Mutations in a minibinder against a helix-turn-helix transcriptional regulator

The target is a helix-turn-helix transcriptional regulator from Micrococcales, or possibly one domain of it.

Target sequence: MPDSSTTPRGRTGRGDAPSPIRCHLDEVLAARGMTLTELSREAGISVTNLSLLKNNHVRAIRYSTLEALCRVLDCQPGDLLTHLADGEDPA

Starting binder sequence: SFYDEEVRKHSREELKEELRDARKEFDIDADGLRDALLAALKGEASEETQRIFKDVMADIKAEQ

In silico complex, binder last:
């Protein structure tokens, strides 16, 4: 089930508004059949904090947290976080 | 729900420490954290659990 939306758009009108970093934790968990509670135990991160991350309400993440998630989920940082930049065609 | 279990498994002080860490870890202010938590809890957690998290967030906001 494709989770990415490929939206090739040019960079336009971008003053100083930041582009969002999107977290795909929900999709990665679903692909592995893993629950948030299970991830919480394995990574040592509270369910509450994982819920905040999953819902894209965070503005930062420590490298140590990112490392723990990647290790438990057997994924790369780019599987968890993408930048939806306007107008750049990622190749 | 697992939110209700979280409240049962942990003291109020433990919940406060987790949420203080979340603020620093994720660079989110107390108002943003409160709003995100309440949205996540609505329809999933008991009213008592929601009140506990509201109280914890009020304490954290008062500290900052």
């Amino acid at each position: 089930m494709p989770d990415s939306s490929t939206t090739p758009r040019g960079r336009t009108g971008r003053g100083d508004a930041p582009s969002p970093i999107r977290c795909h934790l929900d999709e990665v968990l679903a692909a592995r059949g893993m629950t948030l509670t299970e991830l919480s135990r394995e990574a040592g991160i509270s369910v509450t904090n994982l819920s905040l991350l999953k819902n894209n309400h965070v503005r930062a993440i420590r490298y140590s947290t990112l490392e723990a998630l990647c290790r438990v989920l057997d994924c790369q940082p780019g599987d968890l976080l993408t930048h939806l930049a306007d107008g750049e065609d990622p190749a | 729900s697992f939110y209700d279990e979280e409240v049962r498994k942990h003291s109020r002080e433990e919940l406060k420490e987790e949420l203080r860490d979340a603020r620093k870890e994720f660079d989110i202010d107390a108002d943003g954290l409160r709003d995100a938590l309440l949205a996540a809890l609505k329809g999933e957690a008991s009213e008592e659990t929601q009140r506990i998290f509201k109280d914890v967030m009020a304490d954290i906001k008062a500290e900052q």

Every structure and outcome described here is computed, and none is a laboratory measurement.

The first variant has arginine in place of the binder's Tyr3, which hydrogen-bonds to target Ser51, and of Ala22, which grazes target Asn49 and Leu52. It is predicted to bind about as well as the starting design, which is retained. The binder adopts a different pose in which neither arginine keeps a steady contact, so the tie says little about the original site.

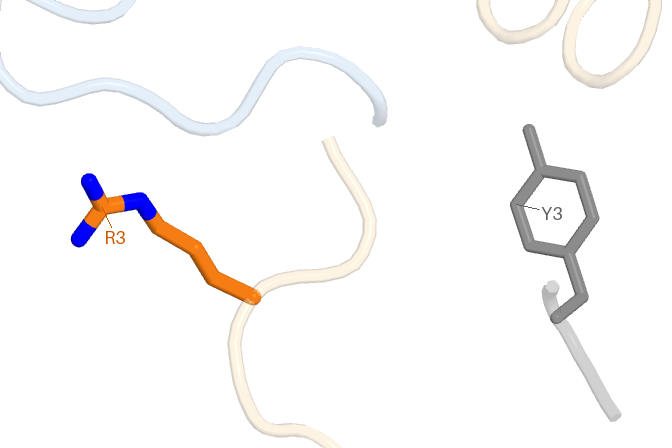
Arginine in place of Tyr3, with no target residue close enough to draw; close-ups show old side chains in gray, new ones in orange and target residues in blue. Throughout, dashed lines are the polar contacts of just the one model drawn; the text counts only contacts that most of the models share.

Next, methionine replaces Phe2, which rests on target Leu36 and Val47, and leucine replaces Phe26, which packs against target Asn49 and Val58 and forms a backbone hydrogen bond with Ala60. This sequence binds with much the same predicted tightness and is not adopted. The pose again differs, with Met2 free and Leu26 keeping only Asn49, which suggests that one or both rings help set the orientation.

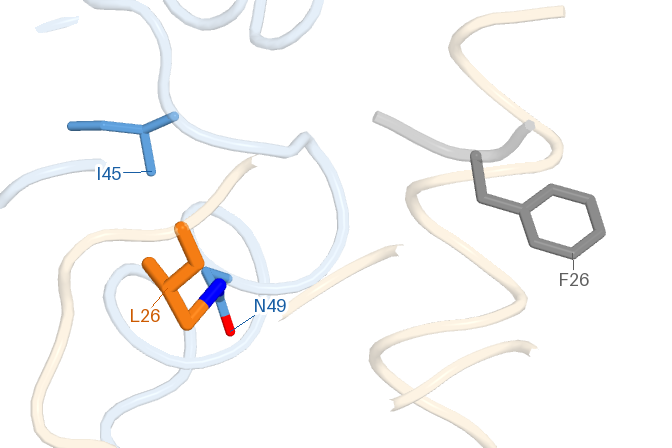
Leucine in place of Phe26, with target Ile45 and Asn49.

Phenylalanine in place of Tyr3 removes the hydroxyl that bonds to target Ser51, while isoleucine replaces Ala36, which lies against target His57. The computed outcome is an improvement, and this becomes the best design so far. Phe3 still packs on Ser51, Ile36 reaches target Leu52 and Asn55 as well as His57, and binder Ile28 meets target Arg59. The larger side chain at 36 plausibly buries more surface, and the hydroxyl appears dispensable.

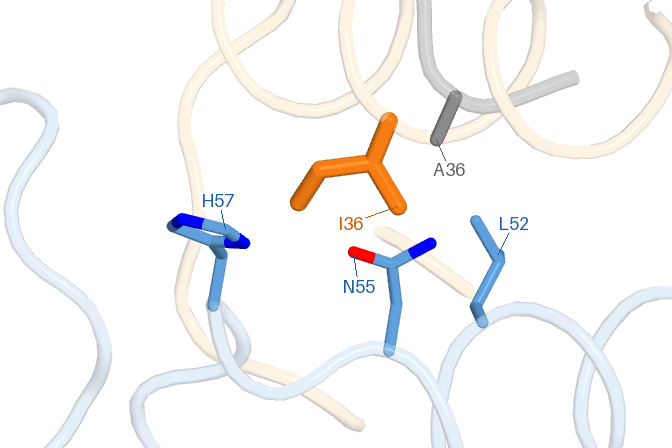
Isoleucine in place of Ala36, with target Leu52, Asn55 and His57.

Threonine now replaces Phe3, aspartate replaces Ile28 and phenylalanine replaces Leu37, residues that touch target Ser51, Arg59 and Leu52 respectively. The prediction is a probable impairment, so the variant is dropped. The pose shifts: Thr3 has no steady partner, Asp28 moves to target Ala60, Phe37 moves to target Thr48, and binder Glu25 loses its backbone hydrogen bond to target Arg62. Disrupted packing may be responsible, though no single mutation can be blamed.

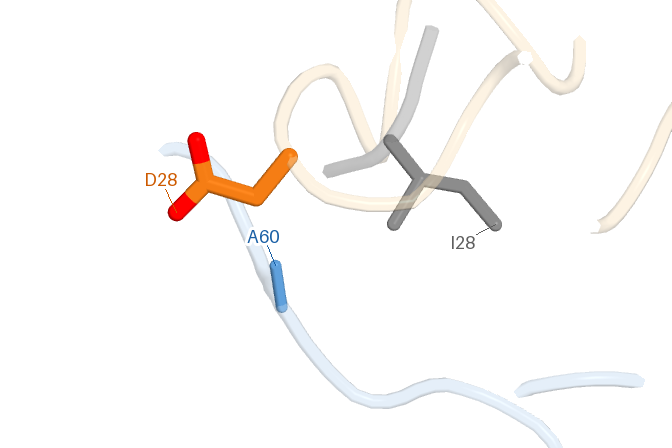
Aspartate in place of Ile28, with target Ala60.

Another variant has glutamate in place of Phe2, which packs on target Val47, isoleucine in place of Glu6, which skims target Val47 and Thr48, and glutamine in place of Glu44, which has no steady contact. It is predicted to bind better, and all three mutations are carried forward. Glu2 forms a salt bridge with target Lys54, Ile6 takes over Val47, and Gln44 hydrogen-bonds to target Asn55. Charge now faces charge and a nonpolar side chain faces valine, which probably outweighs the packing lost by binder Ile28, Leu33 and Ile36.

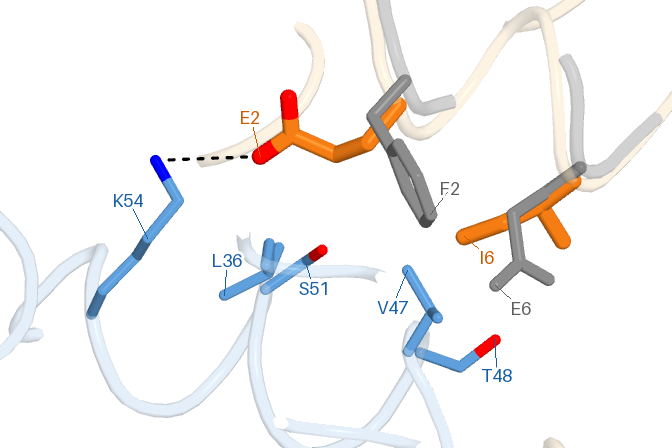
Glutamate in place of Phe2 and isoleucine in place of Glu6, with target Leu36, Val47, Thr48, Ser51 and Lys54.

Glutamate then returns in place of Ile6, the partner of target Val47. Arginine replaces Lys24, which brushes target Arg62, and lysine replaces Ile36, which packs on target His57 and Val58. The modelled tightness is about unchanged, and the best design so far stands. In a shifted pose, Glu6 still touches Val47 and pairs with target Arg41, while Glu2 loses Lys54. Arg24 and Lys36 make only glancing contact. One salt bridge seems to have been traded for another.

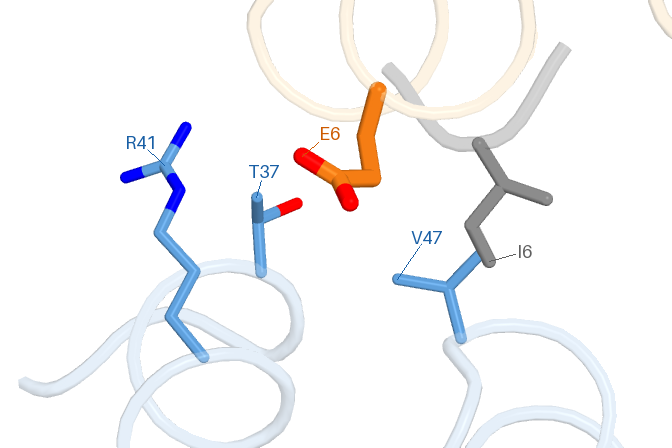
Glutamate in place of Ile6, with target Thr37, Arg41 and Val47.

Threonine in place of Leu19, which lightly touches target Thr48, is combined with arginine in place of Ile36, which sits on target His57 and Val58. The predicted result is a large loss, and both are discarded. No reliable pose emerges, so contacts cannot explain it. Arginine may suit this partly nonpolar patch poorly, but the variant with lysine there held level, so losing Leu19 may matter as much.

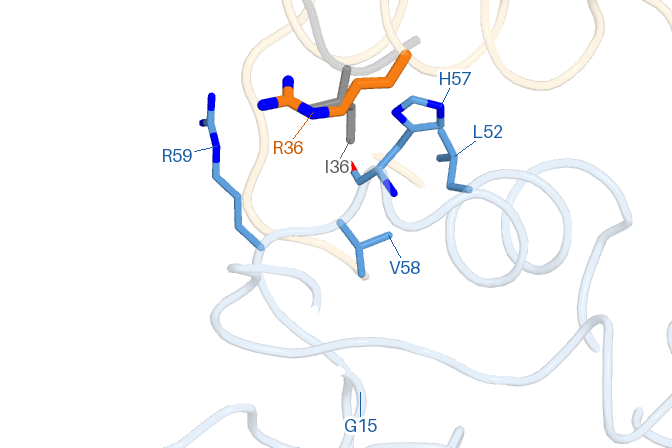
Arginine in place of Ile36, with target Gly15, Leu52, His57, Val58 and Arg59.

Leucine replaces Glu2, the partner of target Lys54, asparagine replaces Phe3 on target Ser51, and glutamine replaces Ala40 on target Asn55. Weaker binding is expected, and the variant is set aside. Leu2 packs on target Leu36 and Val47, Asn3 hardly reaches Ser51, and Gln40 hydrogen-bonds to Ser51 and Asn55 while binder Gln44 loses its own bond. The new contacts apparently fail to make up for the salt bridge and the ring.

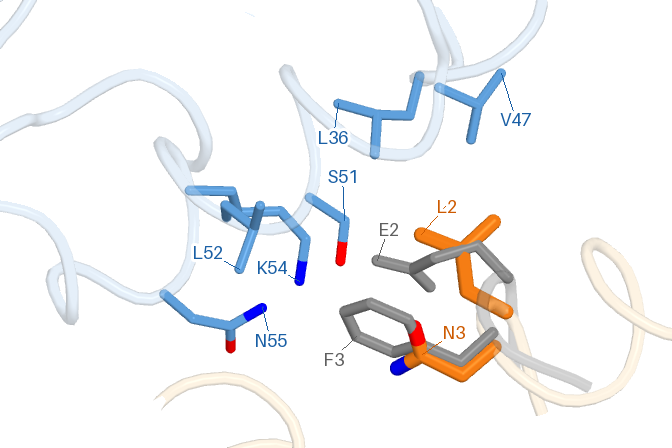
Leucine in place of Glu2 and asparagine in place of Phe3, with target Leu36, Val47, Ser51, Leu52, Lys54 and Asn55.

Aspartate in place of Glu18, which hydrogen-bonds to target Thr48, comes with glutamate in place of Lys24, at the edge of target Arg62. The variant is predicted to bind better and becomes the best design so far. Asp18 settles on target Ser46, binder Leu19 packs on Thr48, and Glu2 gains a hydrogen bond to target Ser51. Glu24 still only brushes Arg62, but removing a positive charge beside an arginine may help.

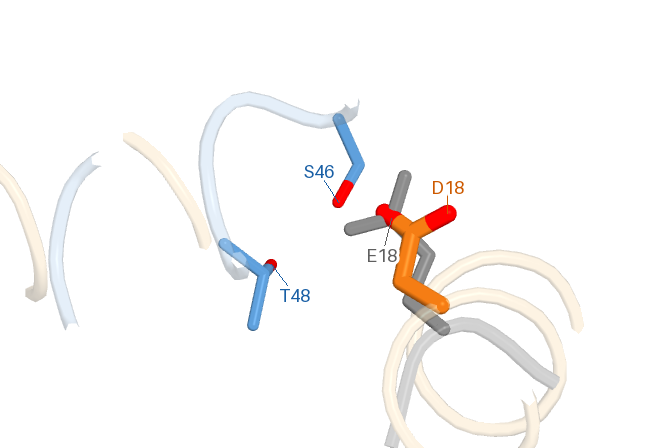
Aspartate in place of Glu18, with target Ser46 and Thr48.

Tyrosine replaces Ile6, on target Val47, and tryptophan replaces Phe26, which lies among target Asn49, Leu52 and Val58. This sequence is modelled as binding far more loosely and is rejected. It has no dependable pose to inspect. Both side chains grow, so crowding at either site is a possible cause.

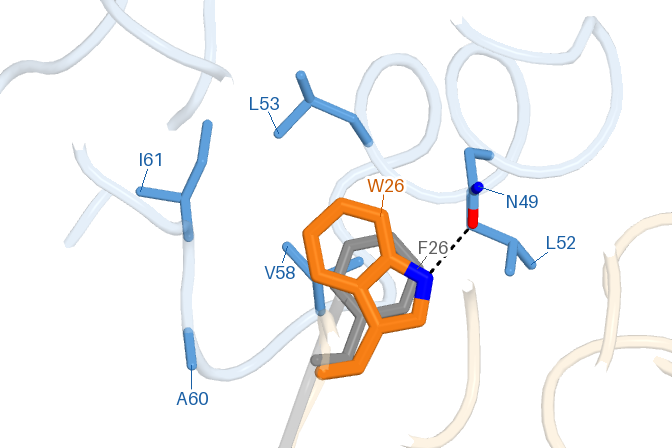
Tryptophan in place of Phe26, with target Asn49, Leu52, Leu53, Val58, Ala60 and Ile61.

Alanine in place of Leu19 and valine in place of Ile36 shorten side chains that rest on target Thr48 and on target His57 and Val58, respectively. The computed outcome is a large loss, and neither is kept. Ala19 has no steady contact, Val36 touches His57 and Leu52, and binder Glu2 loses its hydrogen bonds to target Ser51 and Asn55. Both variants lacking Leu19 fare badly, perhaps because it supports the binder's helix packing, although both also alter Ile36.

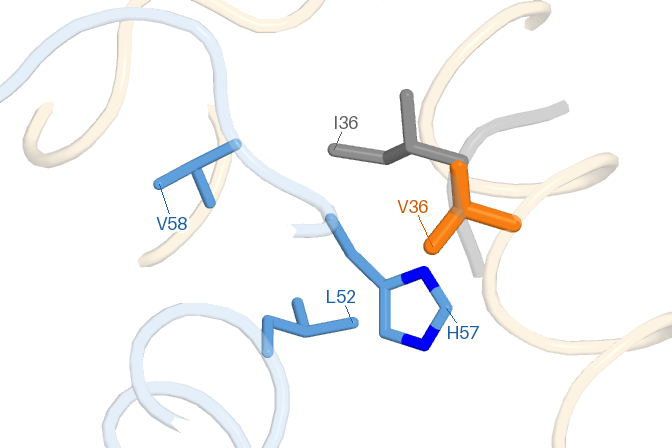
Valine in place of Ile36, with target Leu52, His57 and Val58.

Alanine replaces Glu2, which engages target Ser51, Lys54 and Asn55, and isoleucine replaces Glu24, close to target Arg62. A severe impairment is predicted, leaving the best design so far unchanged. Ala2 holds nothing, Ile24 remains marginal, and as the pose shifts, binder Phe3, Ile6 and Asp18 lose their partners. This suggests that Glu2 helps anchor the first helix.

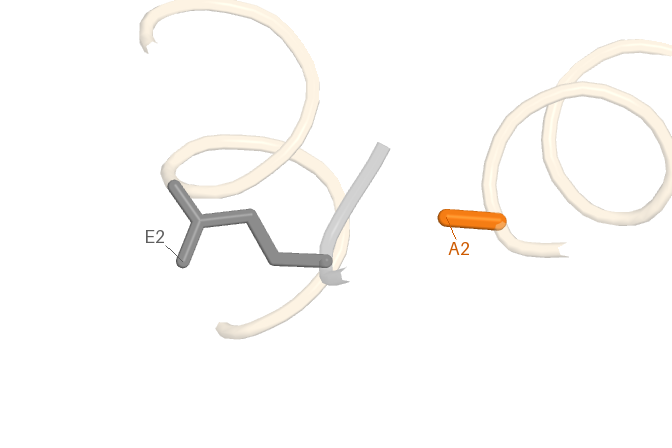
Alanine in place of Glu2, with no target residue within drawing range.

A further variant has phenylalanine in place of Glu2, tyrosine in place of Phe3 and glutamine in place of Ile6, which between them touch target Val47, Ser51, Lys54 and Asn55. It is predicted to bind far worse and is dropped. Phe2 packs on target Leu36, Val47 and Ser51, and Tyr3 hydrogen-bonds to Ser51 and Asn55, but Gln6 is unengaged. These gains seem a poor exchange for the salt bridge and the isoleucine.

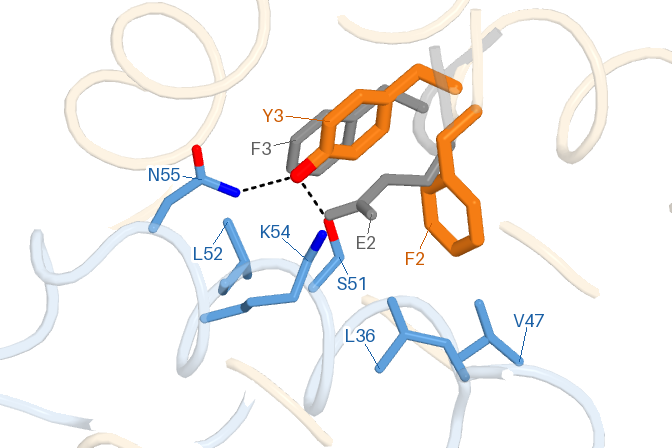
Phenylalanine in place of Glu2 and tyrosine in place of Phe3, with target Leu36, Val47, Ser51, Leu52, Lys54 and Asn55.

Serine replaces Asp21, which hydrogen-bonds to target Asn49 and pairs with target Arg62, and arginine replaces Gln44, which bonds to target Asn55. The sequence binds more loosely in the prediction and is not kept. Both new residues preserve the hydrogen bonds, but the salt bridge goes, as does the bond from binder Glu25 to the Arg62 backbone. The missing negative charge is the likeliest cause.

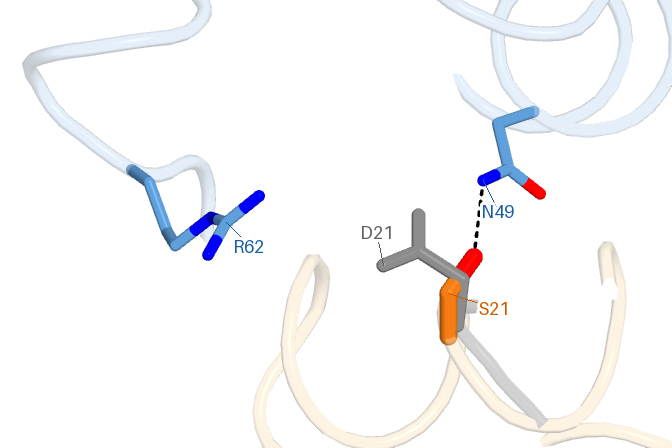
Serine in place of Asp21, with target Asn49 and Arg62.

Arginine in place of Asp35 and methionine in place of Leu41 alter positions with no steady target contact. The predicted outcome is an improvement, and both are carried forward. Arg35 just reaches target Asp16, Met41 stays clear, and packing adjusts elsewhere, with binder Phe26 gaining target Leu53 and Leu19 leaving target Thr48. Charge attraction may contribute, but the contacts give no clear explanation.

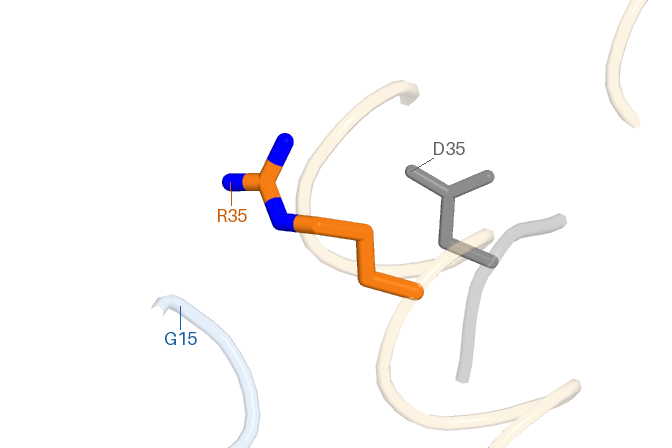
Arginine in place of Asp35, with target Gly15.

Threonine replaces Glu2, asparagine replaces Phe3 and glutamine replaces Ile6, the residues holding target Lys54, Ser51 and Val47. The prediction is a severe impairment, and the variant is rejected. None of the new residues keeps a steady contact, the pose shifts, and binder Asp21 loses target Asn49 and Arg62. Releasing the first helix appears to unsettle the second.

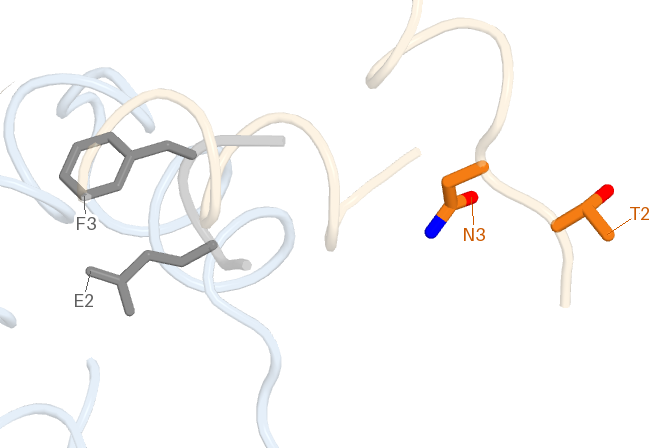
Threonine in place of Glu2 and asparagine in place of Phe3, with no target residue near enough to show.

Serine in place of Leu15, which skims target Thr48, accompanies methionine in place of Ala22, which grazes target Asn49 and Leu52. This variant is expected to bind far worse and is discarded. The pose is different, and neither residue holds the target. Arginine at 22 also came with a different pose, so bulk there may not fit the original one; since that variant held level, losing Leu15 may contribute to the drop.

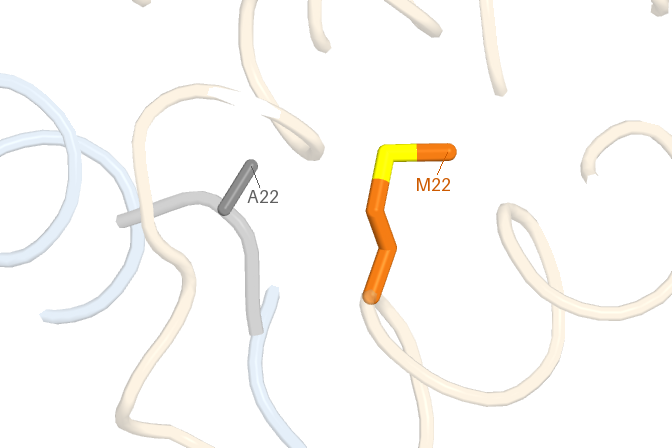
Methionine in place of Ala22, with no target residue close enough to draw.

Serine replaces Lys9 and valine replaces Ile28, neither of which now touches the target steadily. The sequence is predicted to bind more tightly, and both mutations are kept. The new residues also lack steady contacts, while binder Phe3 gains target Leu52 and Ile36 loses it. The contacts do not account for the gain, which may be indirect.

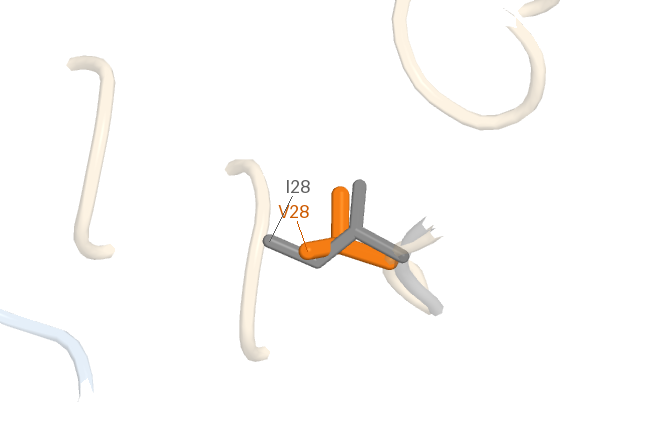
Valine in place of Ile28, with no target residue within drawing range.

This last variant is the best overall, with a confidently modelled interface and far better predicted binding than the starting design.

Final binder sequence: SEFDEIVRSHSREELKEDLRDAREEFDVDADGLRRILLAAMKGQASEETQRIFKDVMADIKAEQ

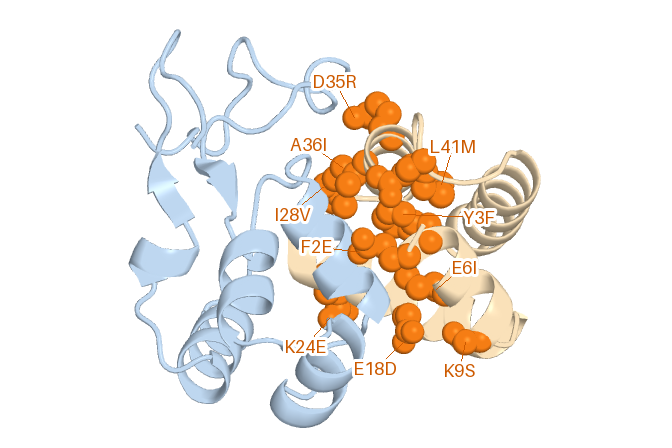
The final complex, with the target in pale blue, the binder in pale orange and side chains that differ from the start as orange spheres.

Most mutations are made in groups, so the preferences of single positions remain inferences. On the binder's first helix, the predictions favor glutamate at 2 against target Lys54, phenylalanine at 3 over target Ser51 and Leu52, and isoleucine at 6 on target Val47. On the second, they favor acidic side chains at 21 and 25 around target Arg62, which also hydrogen-bond to target Asn49 and Thr65 respectively, along with aspartate at 18 by target Ser46 and phenylalanine at 26 against target Asn49, Leu52 and Val58. The third helix offers nonpolar side chains, with Ile36 and Ala39 on target His57, Leu37 on target Leu52 and Ala40 on target Asn55, to which binder Gln44 adds a hydrogen bond. The predictions argue against removing the charge from Glu2 or Asp21, putting small polar residues at 3, shrinking Leu15 or Leu19, and adding bulk at 22 or large rings at 6 and 26.